# Side-chain replacements in a minibinder against a CDGSH iron-binding domain

The target was a bacterial iron-binding zinc finger CDGSH type domain-containing protein, possibly a single domain of it.

Target sequence: MSDKAILADNKPIKVTLVQGQQYYFCCCGRSLAQPYCDGSHAKTDLKPKIFTAKKSGPVMLCRCKHSKNLPYCDGSHSQF

Starting minibinder, 66 residues: SPPSEEEWDEINMRMSIIIHQLPPREAVRLLRVLVRRLERVLRVDPNDVRARRLLGRMREVIRELQ

Here is the predicted structure of the unmutated complex.
């Protein structure tokens, strides 16, 4: 049983959010529907980060899973 | 032609919302709509690895919900 995230990608992903919509961000790196949770975390000790978009529009979400500001990219991906 | 990155984002987002926000019967019904969309992608390009992997995952989730 793993409690560590794996690297899904070394680059963030640009997605468009809808204000008021609840999202399920993949923290474990295993989802096949990145950046969103597809339930693959169930075999790990990790859980999705649940968040509600405060504004509509494009954002950069983390796929390296090491951002200090999850789900948002903070540049940490550049270490990989 | 293959799906655009925007189309992939919509598919990924819809799968995630469906499985987390809808009761199992409704979720299965809508996941099957997405399965058919991915099956069309694979008919055009049978070697689309992203489509094949995601299709397999969707079918796995459908089995879990039934």
């Amino acid at each position: 049983m793993s409690d560590k995230a794996i690297l899904a990608d070394n680059k963030p992903i640009k997605v468009t959010l809808v204000q008021g919509q609840q999202y399920y961000f993949c923290c474990c790196g295993r989802s096949l529907a990145q950046p969103y949770c597809d339930g693959s975390h169930a075999k790990t000790d990790l859980k999705p980060k649940i968040f509600t978009a405060k504004k509509s529009g494009p954002v950069m979400l983390c796929r390296c899973k090491h951002s200090k500001n999850l789900p948002y990219c903070d540049g940490s991906h550049s270490q990989f | 032609s293959p799906p655009s990155e925007e189309e992939w984002d919509e598919i990924n987002m819809r799968m995630s919302i469906i499985i987390h926000q809808l009761p199992p019967r409704e979720a299965v019904r809508l996941l099957r709509v997405l399965v058919r969309r991915l099956e069309r992608v694979l008919r055009v390009d049978p070697n689309d690895v992203r489509a094949r992997r995601l299709l397999g995952r969707m079918r796995e989730v459908i089995r879990e919900l039934q």

The site lay mainly on the target's strands and loops. It included an aromatic patch of Y23, Y24 and Y36, strand residues I13 to V15, and a loop carrying L32, A33, C37 and the acidic D38. The binder met this surface with helices 1 and 3. All structures and outcomes here were computed, and experiments might show different effects on binding. Each variant was made from the best design so far, the incumbent, and compared with it.

## Polar contacts of helices 1 and 3

The first replacement was R57E, in helix 3. The arginine lay against target L32 and D38, forming a salt bridge with D38 and a hydrogen bond to its backbone. The variant came out far behind the starting design in the prediction. It could not be placed reliably on the target, probably because glutamate turned a favorable charge pair into two acids facing each other.

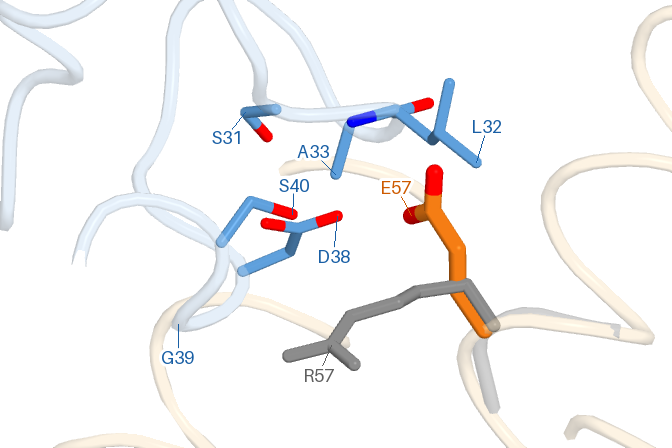
R57E, laid onto the earlier design's pose near target L32, D38 and G39, with the old side chain in gray, the new one in orange and target residues in blue. Throughout, dashed lines are the polar contacts of just the one model drawn; the discussion ignores those that don't recur across predictions.

In helix 1, Q21H replaced a glutamine that rested on target Y24 and hydrogen-bonded to it. The prediction put this variant far behind. Histidine touched target Q22 and Y24 but made no hydrogen bond, suggesting that its rigid ring could not reproduce the geometry of the flexible amide.

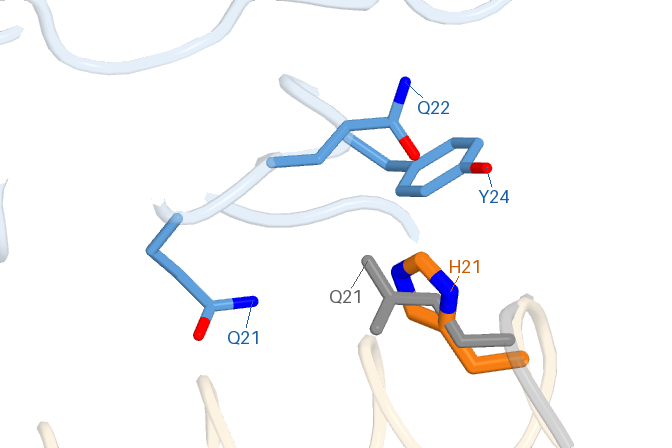
Binder replacement Q21H beside the target's Q21, Q22 and Y24.

N12G removed a helix 1 side chain that contacted target A33 and hydrogen-bonded to the backbone of Q34. This variant came out ahead and became the incumbent. Glycine only grazed target A33 and Y36, while binder D9 gained contact with Y36. Glycine usually costs helix stability, but losing the side chain may have let the helix settle more favorably against the target.

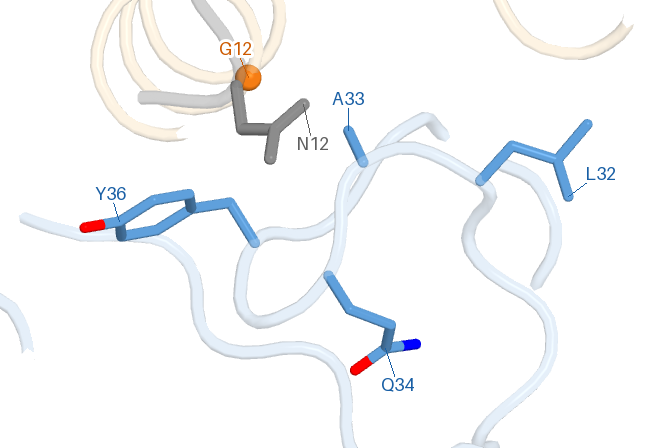
N12G beside target A33, Q34 and Y36.

R57Q put a neutral amide in place of the arginine that touched target L32 and paired with D38. It fell far behind the new incumbent in the prediction, and no dependable binding arrangement emerged. Because a neutral residue fared badly as well as an acidic one, repulsion alone seemed insufficient as an explanation. The arginine's positive charge and reach were probably needed.

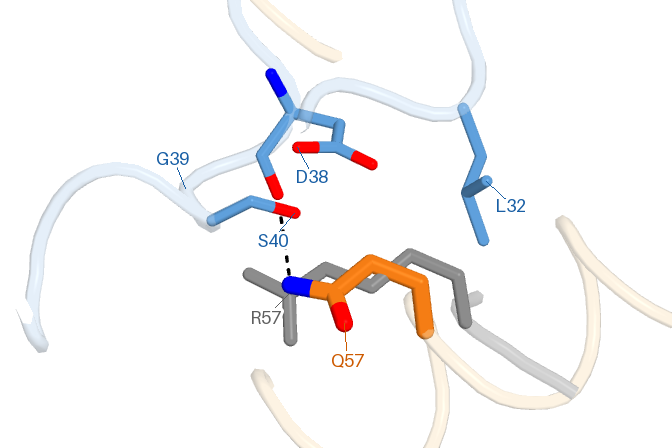
R57Q near target L32, D38 and G39.

## Helix 1 around target C37 and D38

I19H exchanged an isoleucine lying against target D38 for histidine. The predicted result was far behind the incumbent. Histidine made only marginal contact with target D38 and G39. Binder I17 gained contact with target Q21, while binder D9 lost its contact with Y36. The branched aliphatic chain likely fitted this loop better than a flat, polar ring.

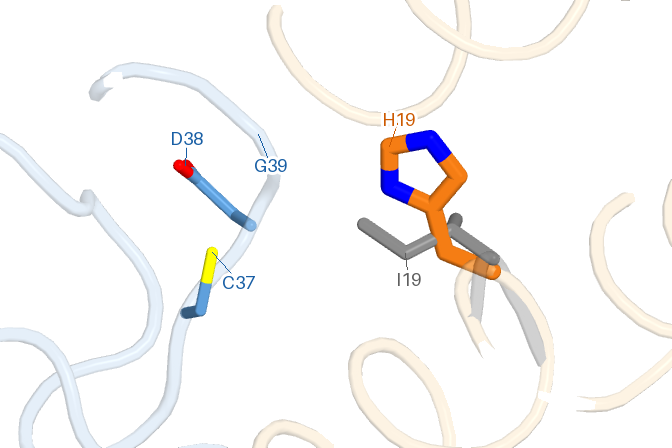
I19H next to target C37, D38 and G39.

S16Q lengthened a small residue that sat against target Y36 and hydrogen-bonded to the backbone of C37. This variant also came out far behind. Glutamine reached target Y23, Y24 and Y36 and bonded to the Y24 backbone, but binder Q21 lost its hydrogen bond to Y24. In helix 3, L54 parted from target A33 and R57 from L32. The larger side chain apparently made its own contacts at the expense of the fit of both helices.

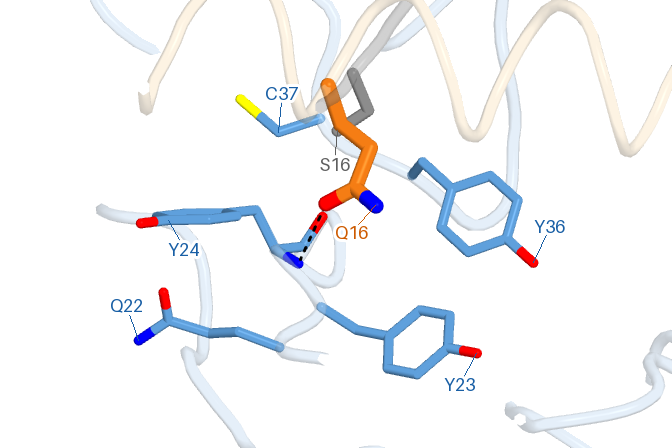
S16Q among target Y23, Y24, Y36 and C37.

H20Y placed a larger aromatic ring where histidine touched target Y24 and C37. In the prediction, it finished behind the incumbent. Tyrosine kept both contacts and extended to target P48 and I50. Binder I17 gained contact with target Y24, and binder Q21 a hydrogen bond to target Q22, while binder S16 traded its hydrogen bond to C37 for simple packing. The added bulk may have shifted the helix unfavorably, although the contacts gave no clear explanation.

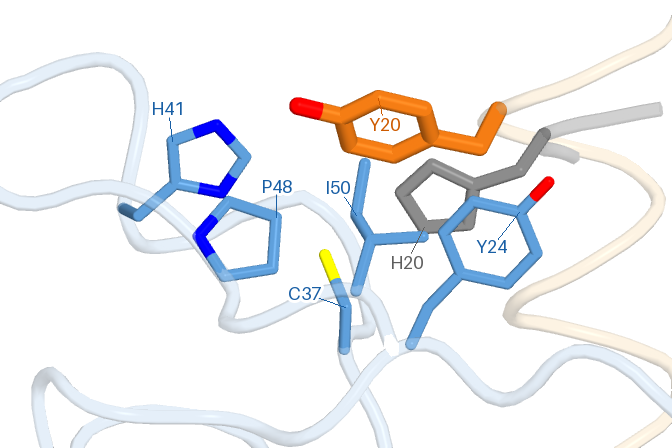
H20Y with target Y24, C37, P48 and I50.

## Peripheral positions on both helices

V61P changed a helix 3 valine that only brushed target D38. The variant ended far behind, and the prediction gave it no reliable placement. Proline lacks the backbone amide hydrogen used in helical hydrogen bonding, so it probably distorted the helix one turn from binder R57.

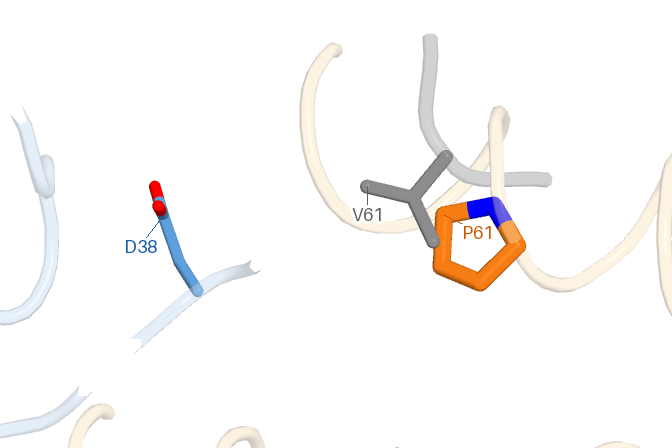
V61P near target D38.

I17N substituted a polar residue for a helix 1 isoleucine that, in the incumbent, scarcely reached target Q21 and Q22. It came out ahead in the prediction and was carried forward with N12G. Asparagine made similarly faint contact with target Q21, Q22 and Y24. A polar group may have suited this edge of the site, but no distinct new interaction accounted for the gain.

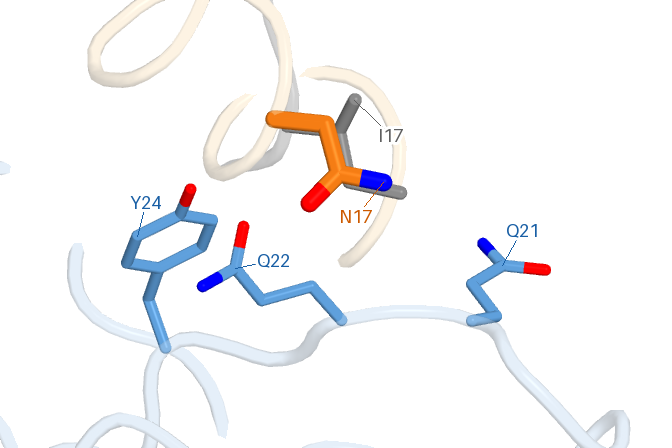
I17N beside target Q21, Q22 and Y24.

## Helix 1 along the aromatic patch and strands

M13E introduced an acid where methionine lay across target Y23 and Y36. The prediction placed it far behind the incumbent. Glutamate still touched both rings and added a hydrogen bond to target Q21, while binder D9 lost its packing against Y36. The new bond probably could not repay the cost of partly removing a charged group from water.

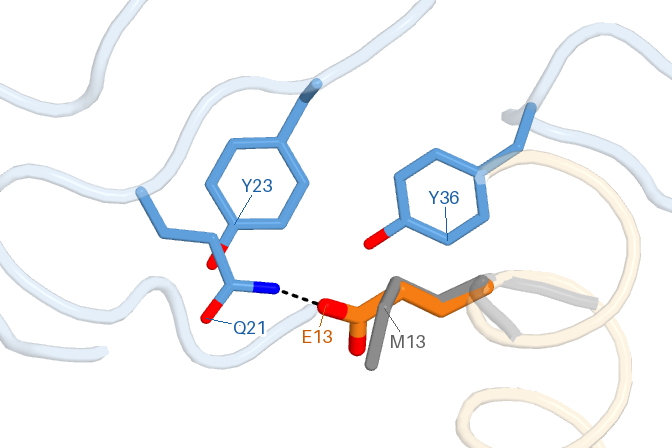
M13E against target Q21, Y23 and Y36.

One helical turn earlier, D9Q replaced an aspartate that contacted target V15 and Y36 and hydrogen-bonded to Y36. The variant came out ahead, and D9Q joined N12G and I17N in the incumbent. Glutamine instead lay against target I13 and bonded to the backbone of K14. Binder R57 gained a hydrogen bond to the target G39 backbone, and binder S16 switched from hydrogen bonding to packing at C37. Binder L54 lost contact with target A33, as did R57 with L32. The longer, neutral side chain may have helped by reaching the strand backbone, although the accompanying shifts could also have contributed.

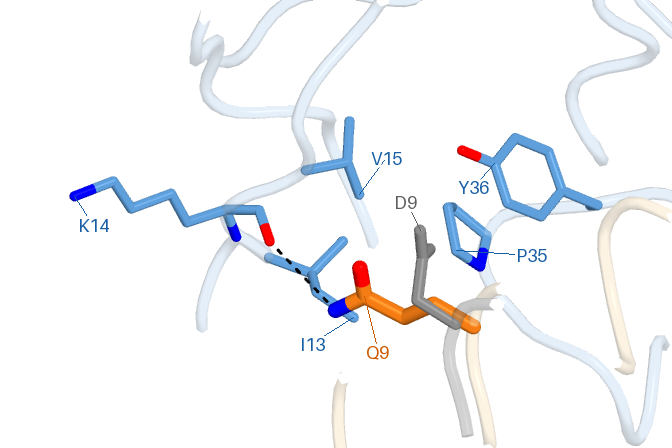
D9Q with target I13, K14, V15 and Y36.

H20D put a short acid in place of the histidine resting on target Y24 and C37. This variant trailed the incumbent in the prediction. Aspartate gave up both contacts and merely skimmed target H41, although binder S16 gained contact with target Y36 and binder N17 with Y24. Together with H20Y, this suggested that a ring of moderate size suited the position.

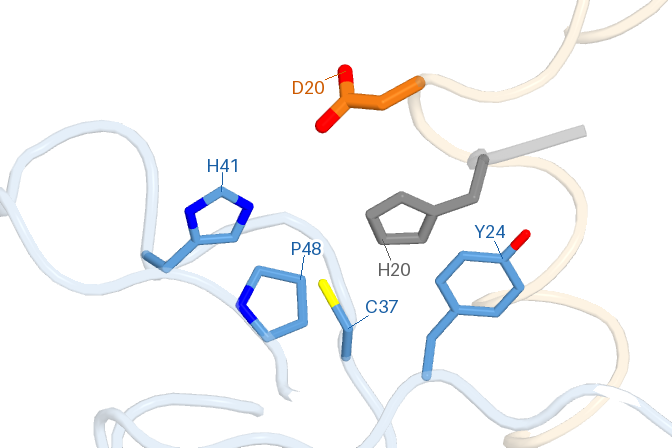
H20D near target Y24, C37 and H41.

N17L restored a hydrophobic side chain where asparagine lightly touched target Q21, Q22 and Y24. The prediction left the two designs about level, so N17 was retained. Leucine settled against target Y24, and binder Q21 gained a hydrogen bond to target Q22. Polarity was thus apparently not required here, and leucine's added contacts may have balanced whatever advantage asparagine had.

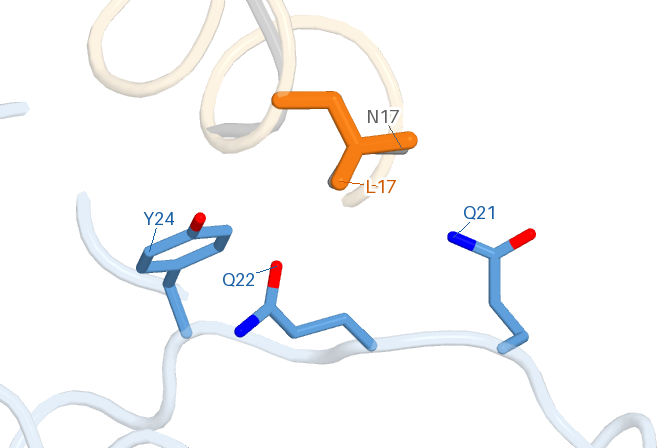
N17L beside target Q21, Q22 and Y24.

## The target loop from L32 to D38

M15L was a conservative replacement of the helix 1 methionine lying against target D38. It came out behind in the prediction. Leucine kept that contact, while binder S16 reverted from packing against target C37 to bonding with its backbone. These small changes did not clearly explain the result, though the flexible, unbranched methionine may have followed the loop more closely.

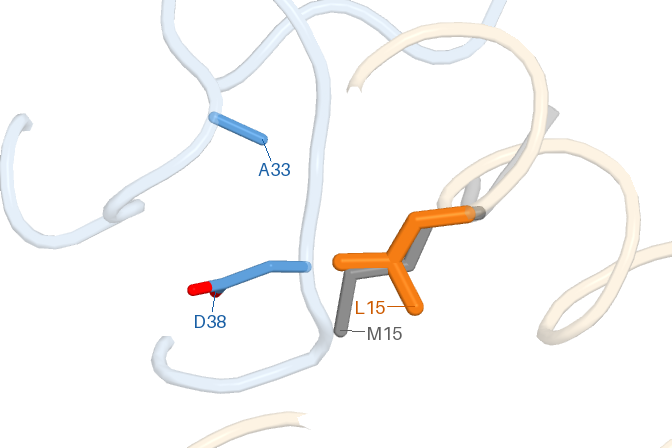
M15L next to target A33 and D38.

R53H shortened a helix 3 arginine that leaned on target L32. The incumbent stayed ahead of this variant in the prediction. Histidine hardly reached L32, suggesting that the arginine was useful for its long aliphatic stem, even without a salt bridge to the target.

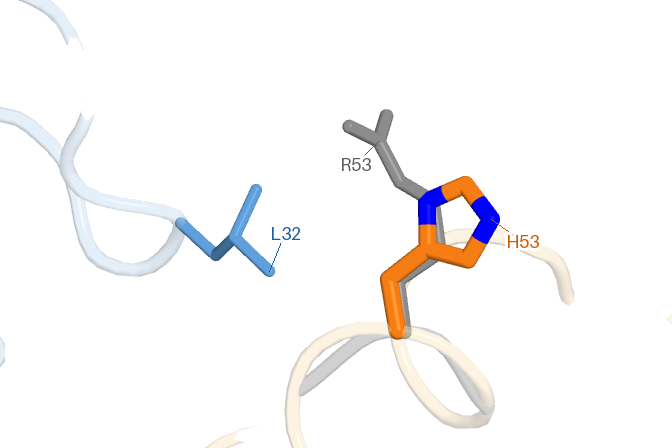
R53H near target L32.

## The target Y23 and Y36 pair

M13E was tried again, now in the design carrying D9Q, where methionine still contacted target Y23 and Y36. Once more it came out far behind. Glutamate again touched both tyrosines and hydrogen-bonded to target Q21, while binder S16 exchanged packing at C37 for a backbone hydrogen bond. The same outcome in both backgrounds pointed to the charge against the rings, rather than the earlier loss of a D9 contact, as the likely cause.

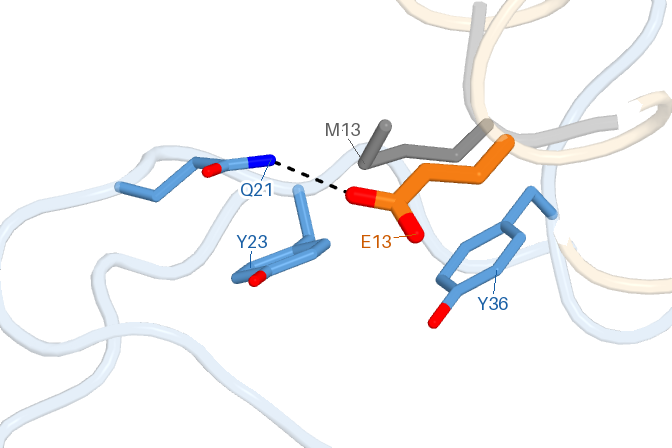
M13E in the design carrying D9Q, with target Q21, Y23 and Y36.

## The interface as a whole

The best design carried D9Q, N12G and I17N, all in helix 1. It came out far ahead of the starting design in the prediction, and its interface was modelled with confidence.

Final sequence: SPPSEEEWQEIGMRMSNIIHQLPPREAVRLLRVLVRRLERVLRVDPNDVRARRLLGRMREVIRELQ

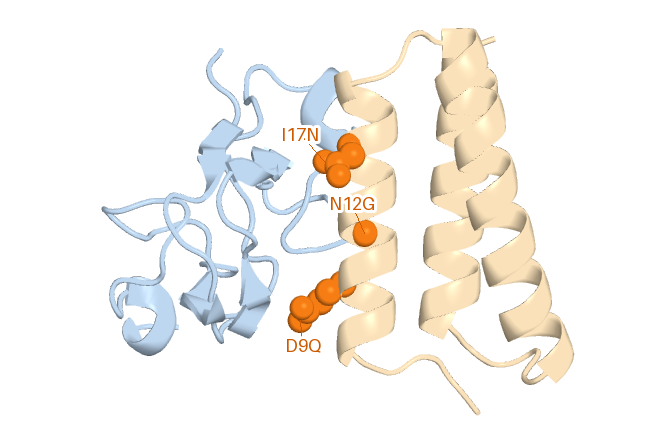
The final complex, with the target in pale blue, the binder in pale orange and the side chains that differ from the start as orange spheres.

At the target's loop, the predictions favored an arginine at binder position 57, paired with target D38 and hydrogen-bonded to the backbone of D38 and G39. Binder M15 and I19 supplied nonpolar packing against D38, while the long R53 and the untested L54 covered target L32. At the aromatic patch, they favored a hydrophobic methionine at binder position 13, a small serine at 16, histidine at 20 and a glutamine at 21 able to hydrogen-bond to target Y24. Toward the edges, glutamine at 9 reached the target's strand, glycine was preferred to asparagine at 12, and position 17 accepted asparagine or leucine about equally.

The predictions disfavored acids at binder positions 13, 20 and 57, a neutral amide at 57, added bulk at 16 and 20, leucine at 15, histidine at 19, 21 and 53, and proline within helix 3. Additional contacts did not by themselves improve a design. The favored side chains were generally those that suited the local chemistry and preserved the binder's hold on target D38 and the three tyrosines.